# Mutating a minibinder against a yippee-like protein

The starting design was a 71-residue minibinder modelled against Protein yippee-like from flowering plants (Mesangiospermae). Every structure and binding effect described here was computed, and nothing was measured.

Target sequence: MGRIFLVELDGRVYKCKFCGSHLALADDLVSKSFHCRRGKAYLFNIVVNIIVGAQEERMMLSGMHTVADIFCCCCGQIVGWKYEAAHDKSQKYKEGKFVLERGRIVDGAESEFYLDTRPSMSDNEDA

Starting design: QPPERRIRVRAGPGGSRRHYERQLEAVLRLAKRQAKSEAVYRRVARLIIRRFELAERGEEEEFTVADLFAQ

Modelled complex:
């Protein structure tokens, strides 16, 4: 019998839009400039409170990757994917990193007056 | 200076071994970012692993990573 382990983060936290579970810290945000066919996406070094699905090869906007969908462990909703492997050398920096889809998360600090001054890794980057 | 990131880990019913391993890996990576040296990280990582084991057995309900850095 397994036990569920839930991580509560402290700081500026991105949360599951559907149930509010903590998913990632802003400190782990690599890029806000990713896009996919479903819309904008954010790349993170570390994500918590997720289930990683089966690996599959997927032809993405930036080429062939091995990815796994990731799901909120509390509500089961898909929130993005994990890059398991990038087949193109130029895309290897994504390996081991996680994408959260902008439409599936909320930023806990969005309602406050706040200027996001973190440098973008790129202005527009294909997922 | 404060090890102020109060990352809390709580255990409850209804998980799986894969979920356990995923969460442990994530917490270890978060701790690695906070650690000032490899030696500090190795010490705290061992404590994190032990605390996950205790929580898995139901001997502990939660812990805070900042507290482990202070030990």
């Amino acid at each position: 019998m397994g036990r569920i382990f839930l991580v509560e983060l402290d700081g500026r936290v991105y949360k599951c839009k559907f149930c509010g579970s903590h998913l990632a810290l802003a400190d782990d945000l690599v890029s806000k400039s990713f896009h996919c066919r479903r819309g904008k996406a954010y790349l993170f070094n570390i994500v918590v409170n997720i289930i990683v699905g089966a690996q599959e090869e997927r032809m993405m906007l930036s080429g062939m990757h091995t990815v796994a969908d990731i799901f909120c462990c509390c509500c089961g909703q898909i929130v993005g994917w994990k890059y398991e492997a990038a087949h193109d050398k130029s895309q290897k920096y994504k390996e081991g990193k996680f994408v959260l889809e902008r439409g599936r998360i909320v930023d806990g600090a969005e309602s406050e007056f706040y200027l996001d001054t973190r440098p973008s890794m790129s202005d527009n980057e294909d997922a | 200076q404060p090890p102020e990131r109060r990352i809390r880990v709580r255990a409850g019913p209804g998980g799986s071994r894969r979920h356990y391993e995923r969460q442990l890996e994530a917490v270890l990576r978060l701790a690695k970012r906070q650690a000032k040296s490899e030696a500090v990280y190795r010490r705290v990582a061992r404590l994190i692993i032990r605390r996950f084991e205790l929580a898995e057995r139901g001997e502990e309900e939660e812990f805070t990573v900042a507290d482990l850095f202070a030990q």

The binder's first strand ran alongside the target's N-terminal strand, joined by backbone hydrogen bonds. His19, Tyr20 and Gln23 from its first helix, with Phe52 and Ala55 from its second, surrounded target Phe5. Farther along the first helix, Arg29 and Leu30 lay against target Ile46. Throughout, residues belong to the binder unless identified as the target's.

## Design 1: Arg18→Glu and Glu61→Asp

Neither Arg18, in the first helix, nor Glu61, in a loop, had a lasting contact with the target. The calculation favored the pair, and both mutations were carried forward.

Glu18 only grazed target Val52, but Asp61 formed a salt bridge with target Arg3, which also gained hydrogen bonds from Glu56 and Glu60. A better hold on that arginine may explain the gain, though neither mutation was tested alone.

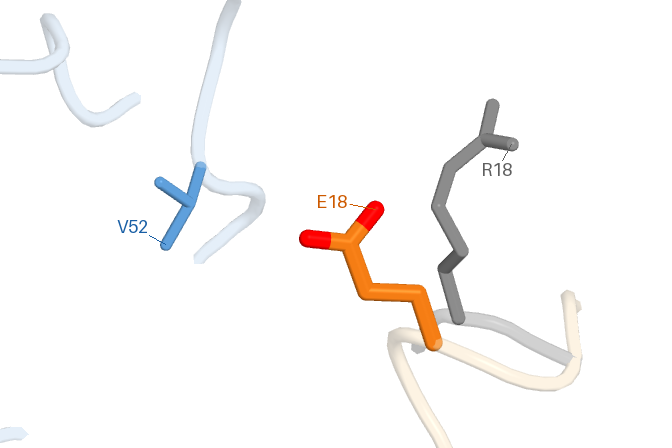
Arg18→Glu near target Val52, with the old side chain in gray, the new one in orange and the target in blue. These views use one predicted model apiece and draw its polar contacts as dashes; the text goes by what most predictions agree on, which may be fewer bonds.

## Design 2: His19→Ile

His19 rested against target Ile4, Phe5 and Cys73 and hydrogen-bonded to the backbone of target Phe5. With isoleucine, predicted binding was about level with the best design so far, and histidine stayed. Ile19 leaned on target Ile51 instead, a hydrophobic contact that perhaps offset those lost.

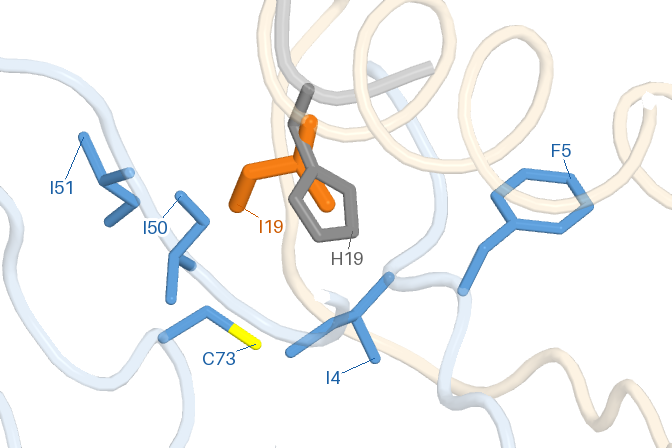
His19→Ile among target Ile4, Phe5, Ile50, Ile51 and Cys73.

## Design 3: Gly15→His

Gly15 sat in a loop that brushed the target's first four residues. This design was expected to be a far weaker binder and was dropped. His15 kept only a faint contact with target Arg3. The contacts hardly explain so large an effect, but the loop may need backbone angles that glycine adopts most easily.

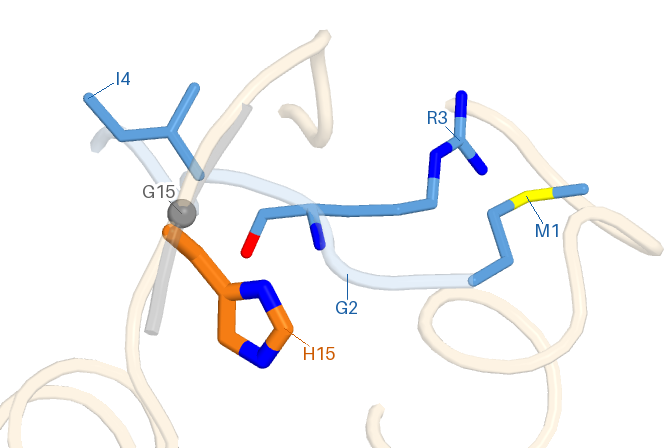
Gly15→His beside target Met1, Gly2, Arg3 and Ile4.

## Design 4: Ala26→Met

Ala26, in the first helix, just reached target Ile46, Val47 and Val48. The calculation was indifferent to methionine, which was not kept. The longer side chain settled against target Ile46, Val48 and Phe98, but hydrogen bonds to target Arg3 disappeared elsewhere, possibly cancelling the benefit.

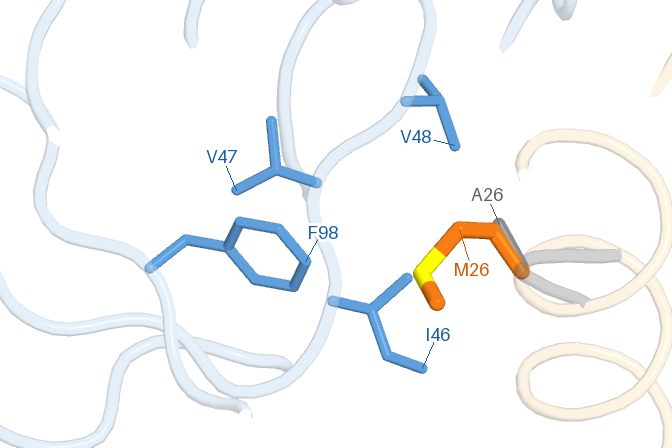
Ala26→Met with target Ile46, Val47, Val48 and Phe98.

## Design 5: Arg10→Val and Arg33→Met

In the strand, Arg10 paired its backbone with target Leu6 and made a salt bridge to target Glu8. Arg33, in the first helix, made another to target Asp28. The combination was strongly disfavored by the calculation and set aside.

Val10 preserved the backbone pairing and Met33 reached target Ile46, but neither uncharged residue could form a salt bridge. Lost charge pairing was a likely cause, although this design could not separate the two positions.

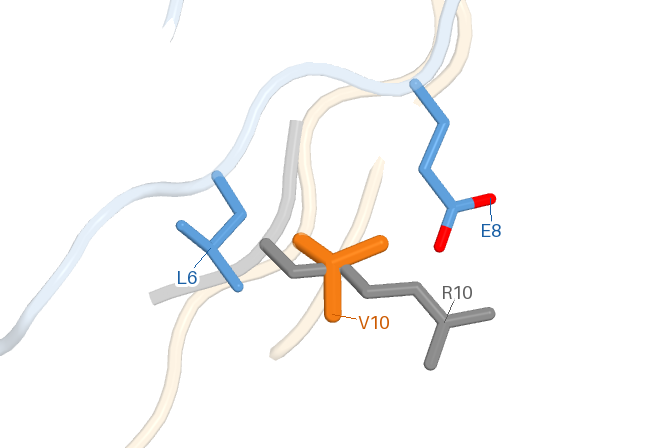
Arg10→Val opposite target Leu6 and Glu8.

## Design 6: Glu60→Ile

The loop residue Glu60 hydrogen-bonded through its backbone to target Arg3. Isoleucine was expected to give a stronger binder, and this became the best design so far.

Ile60 itself scarcely touched target Arg3, so local contacts do not explain the gain. The larger change was in the strand's register, meaning which residues face each other. Arg6 now paired with target Glu8, Arg8 with target Leu6, and Arg10 with target Ile4, while Arg5 gave up its salt bridge to target Asp27.

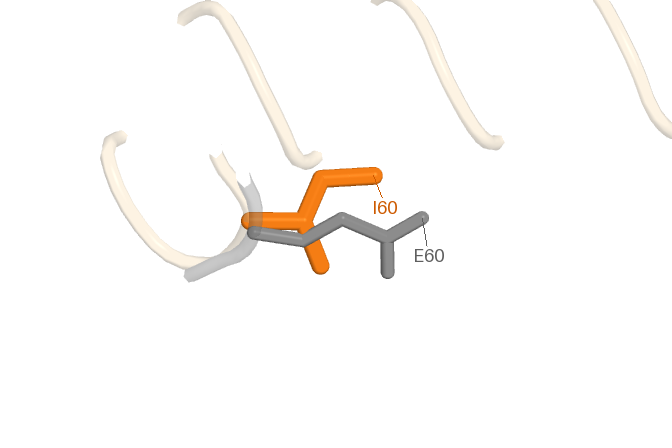
Glu60→Ile, with no target residue near enough to be drawn.

## Design 7: Arg5→Pro

Arg5, in the strand, now lay against target Val7. Proline left predicted binding essentially unchanged and was not adopted. It made only glancing contact with target Val7 and Glu8, which suggests that the arginine side chain contributed little in this arrangement.

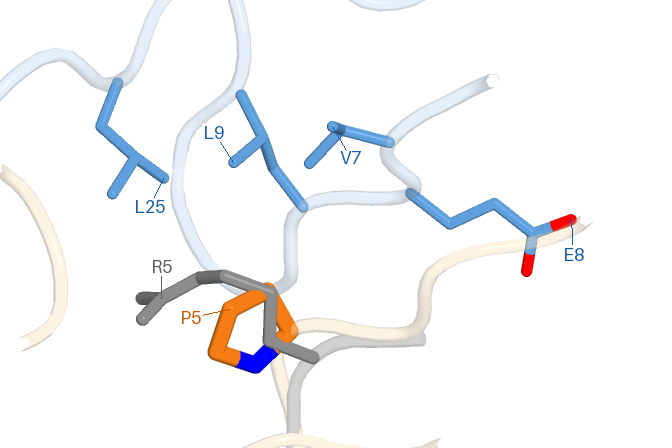
Arg5→Pro near target Val7, Glu8, Leu9 and Leu25.

## Design 8: Arg6→Ile and Ser37→Asp

Arg6 held target Glu8 through both backbone pairing and a salt bridge, whereas Ser37, in a loop, had no steady partner on the target. The calculation disfavored this design, so both mutations were discarded.

Ile6 only skimmed target Glu8 and Leu9, Asp37 stayed out of contact, and the strand slid back toward its starting register. Losing Arg6 is the more visible explanation, but an effect of Asp37 cannot be excluded.

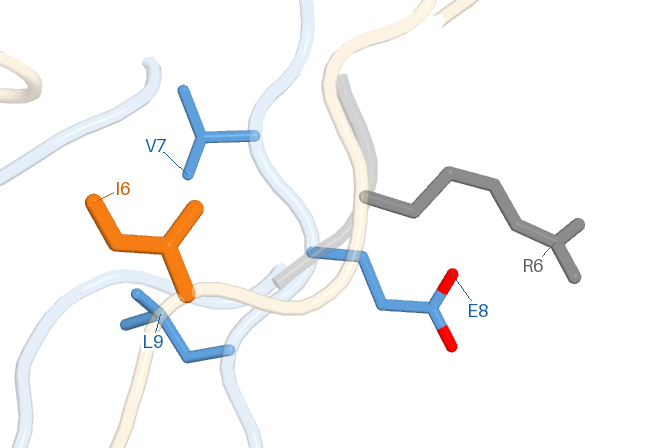
Arg6→Ile by target Val7, Glu8 and Leu9, with the old binder laid onto the new pose.

## Design 9: Arg22→Trp

From the first helix, Arg22 stretched across target Ile50 and Val52. Tryptophan was neither favored nor disfavored, and arginine remained. Trp22 contacted target Ile50 and Phe98 and hydrogen-bonded to the backbone of target Val47, while Arg29 lost its bond to target Asn45. The exchange appeared to be roughly even.

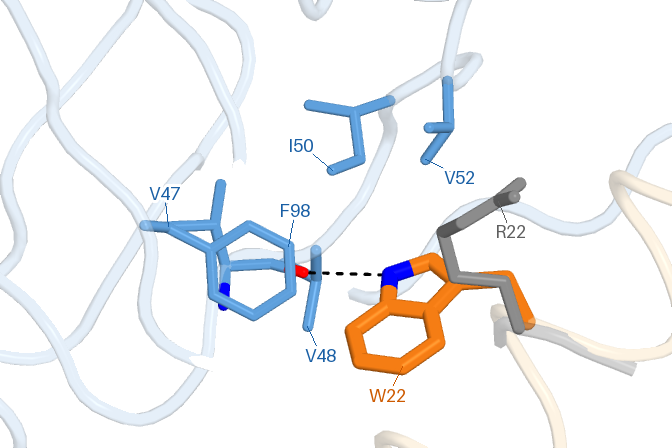
Arg22→Trp with target Val47, Val48, Ile50, Val52 and Phe98.

## Design 10: Gln23→Val

Gln23 touched target Phe5 and hydrogen-bonded to the backbones of target Phe5 and Asn49. A weaker binder was expected from valine, and it was rejected. Val23 still touched target Phe5, but its side chain cannot form hydrogen bonds. The glutamine amide probably mattered because it tied two separate stretches of the target to the helix.

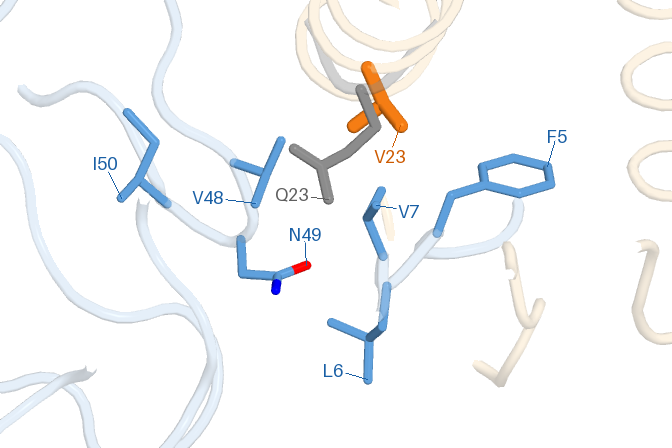
Gln23→Val amid target Phe5, Leu6, Val7, Val48, Asn49 and Ile50.

## Design 11: Arg10→His and Tyr20→Phe

Arg10 paired with target Ile4 and rested on target Leu6, while Tyr20 sat against target Phe5. The calculation found little to choose between this and the best design so far, which stood.

Phe20 kept the aromatic contact. His10 paired with target Leu6 and hydrogen-bonded to target Glu8, marking a return to the starting register. Restored contacts, including the salt bridge from Arg5 to target Asp27, accompanied the move.

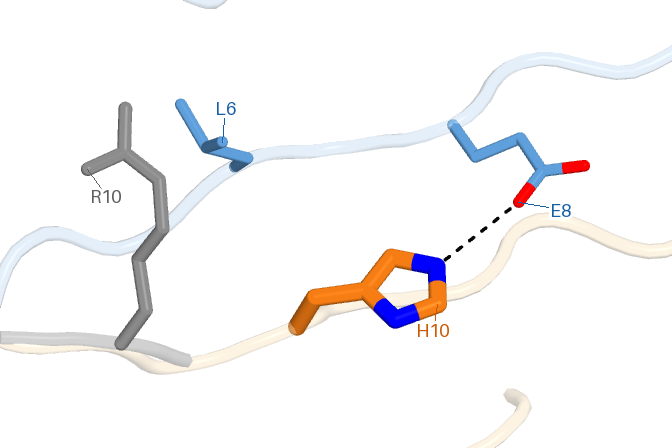
Arg10→His near target Leu6 and Glu8, with the old binder superimposed on the new pose.

## Design 12: Arg10→His

Here Arg10, with its contacts to target Ile4 and Leu6, was replaced while Tyr20 was left in place. On its own, histidine was disfavored by the calculation and was not kept.

His10 again bonded to target Leu6 and Glu8 in the starting register. Comparison with the previous design suggests that Phe20 had compensated for a cost of His10, though the contacts do not show how.

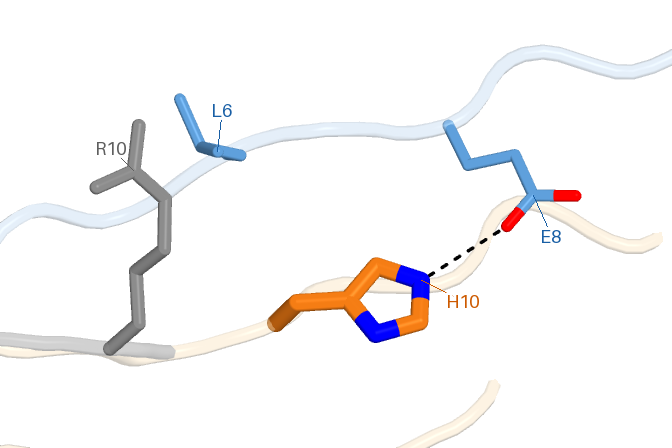
Arg10→His with target Leu6 and Glu8, the old binder overlaid on the new pose.

## Design 13: His19→Val

His19 nestled among target Ile4, Phe5, Ile51 and Cys73, still bonded to the backbone of target Phe5. The valine design was expected to be a weaker binder, so histidine stayed again.

Val19 barely reached target Ile4 and Ile51. Isoleucine had been tolerated without the hydrogen bond, so valine's shorter reach was a plausible problem, although the two were tried in different backgrounds.

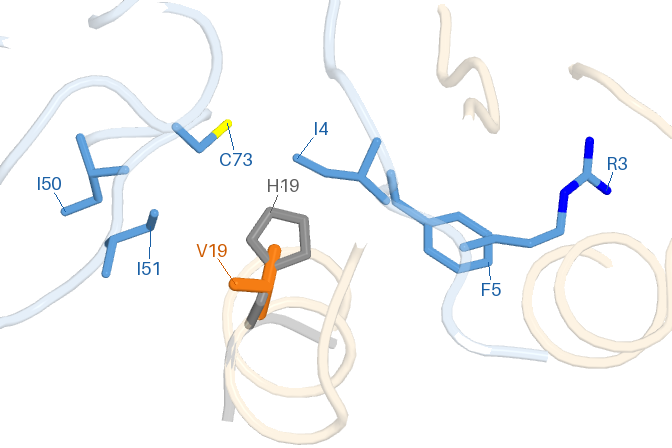
His19→Val among target Arg3, Ile4, Phe5, Ile50, Ile51 and Cys73.

## Design 14: Glu4→Leu

Just before the strand, Glu4 made a backbone hydrogen bond to target Asp10. Leucine was favored by the calculation and carried forward.

Leu4 touched the target only lightly, but its neighbors gained backbone pairing: Pro3 with target Asp10, and Arg5 with target Glu8. Removing a negative charge near these acidic target residues may have let the chains pair more fully.

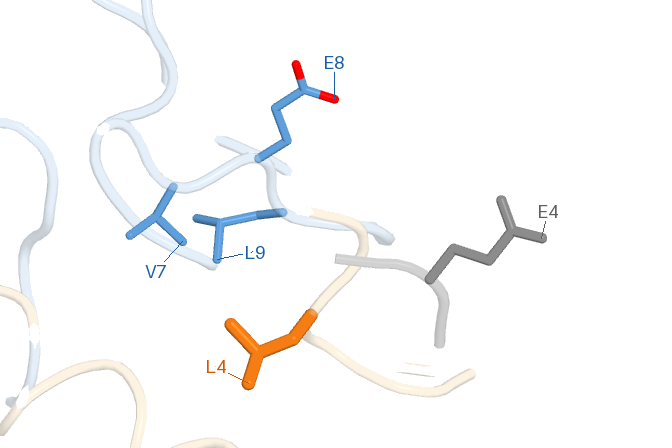
Glu4→Leu beside target Val7, Glu8 and Leu9, with the old binder placed on the new pose.

## Design 15: Arg10→Val

Arg10 was now held to the target by its backbone bond to target Ile4. Predicted binding hardly moved with valine, which was not adopted. Val10 kept that bond and lay against target Leu6, while Asp61 lost its salt bridge.

A positive charge at position 10 therefore seemed dispensable here. That casts suspicion on Arg33→Met in design 5, but the register differed there, and Arg10 had a salt bridge to lose.

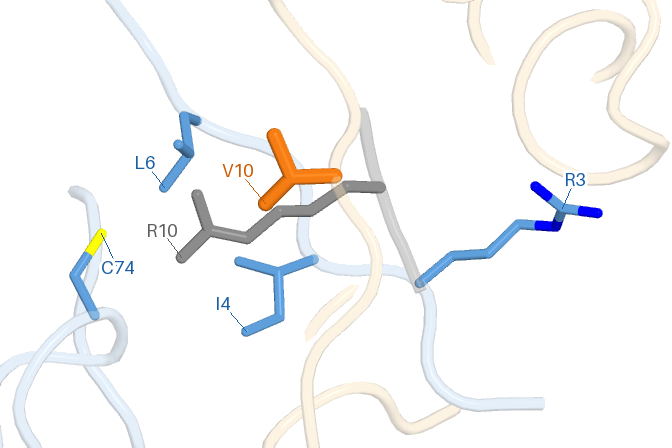
Arg10→Val with target Arg3, Ile4, Leu6 and Cys74.

## Design 16: Phe52→Leu and Glu56→Val

In the second helix, Phe52 pressed against target Phe5, and Glu56 brushed target Arg3 and Phe5. The calculation disfavored the pair, and neither was retained.

Leu52 still met target Phe5 and Val56 grazed target Arg3, but Ala55 no longer packed against target Phe5. A poorer fit around that ring is plausible, with either mutation potentially responsible.

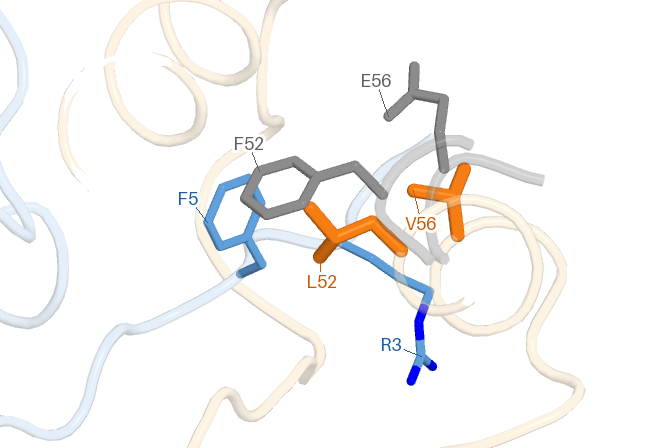
Phe52→Leu and Glu56→Val near target Arg3 and Phe5.

## The best design and what the target wants

Design 14 was the best overall, carrying Glu4→Leu, Arg18→Glu, Glu60→Ile and Glu61→Asp. It was expected to be a far stronger binder than the start, and its interface was predicted with confidence.

Final design: QPPLRRIRVRAGPGGSREHYERQLEAVLRLAKRQAKSEAVYRRVARLIIRRFELAERGEIDEFTVADLFAQ

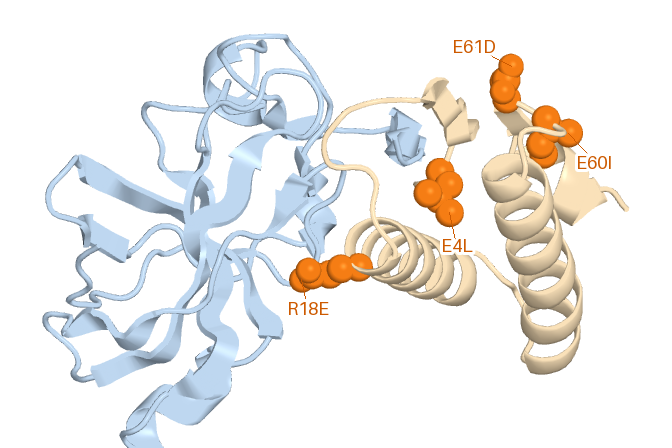
The final complex, with the target in pale blue, the binder in pale orange and side chains that differ from the start as orange spheres.

The predictions favored a binder that paired its backbone along the target from Gly2 to Asp10 and enclosed target Phe5 with Val9, Tyr20, Gln23, Phe52 and Ala55. They preferred a hydrogen-bonding amide at position 23 and histidine or isoleucine at 19, and the best design kept aromatic rings at 20 and 52. Complementary charges lined the edges: Arg6 and Arg8 met target Glu8, Arg33 met target Asp28, and Asp61 met target Arg3. Hydrophobic residues were favored over glutamate at 4 and 60, apparently indirectly, while positions 5, 22 and 26 tolerated the replacements tried.

The predictions argued against histidine in place of Gly15, valine at 19 or 23, and histidine alone at 10. With less certainty, because those mutations came in pairs, they also argued against giving up Arg6, Arg33 or Phe52.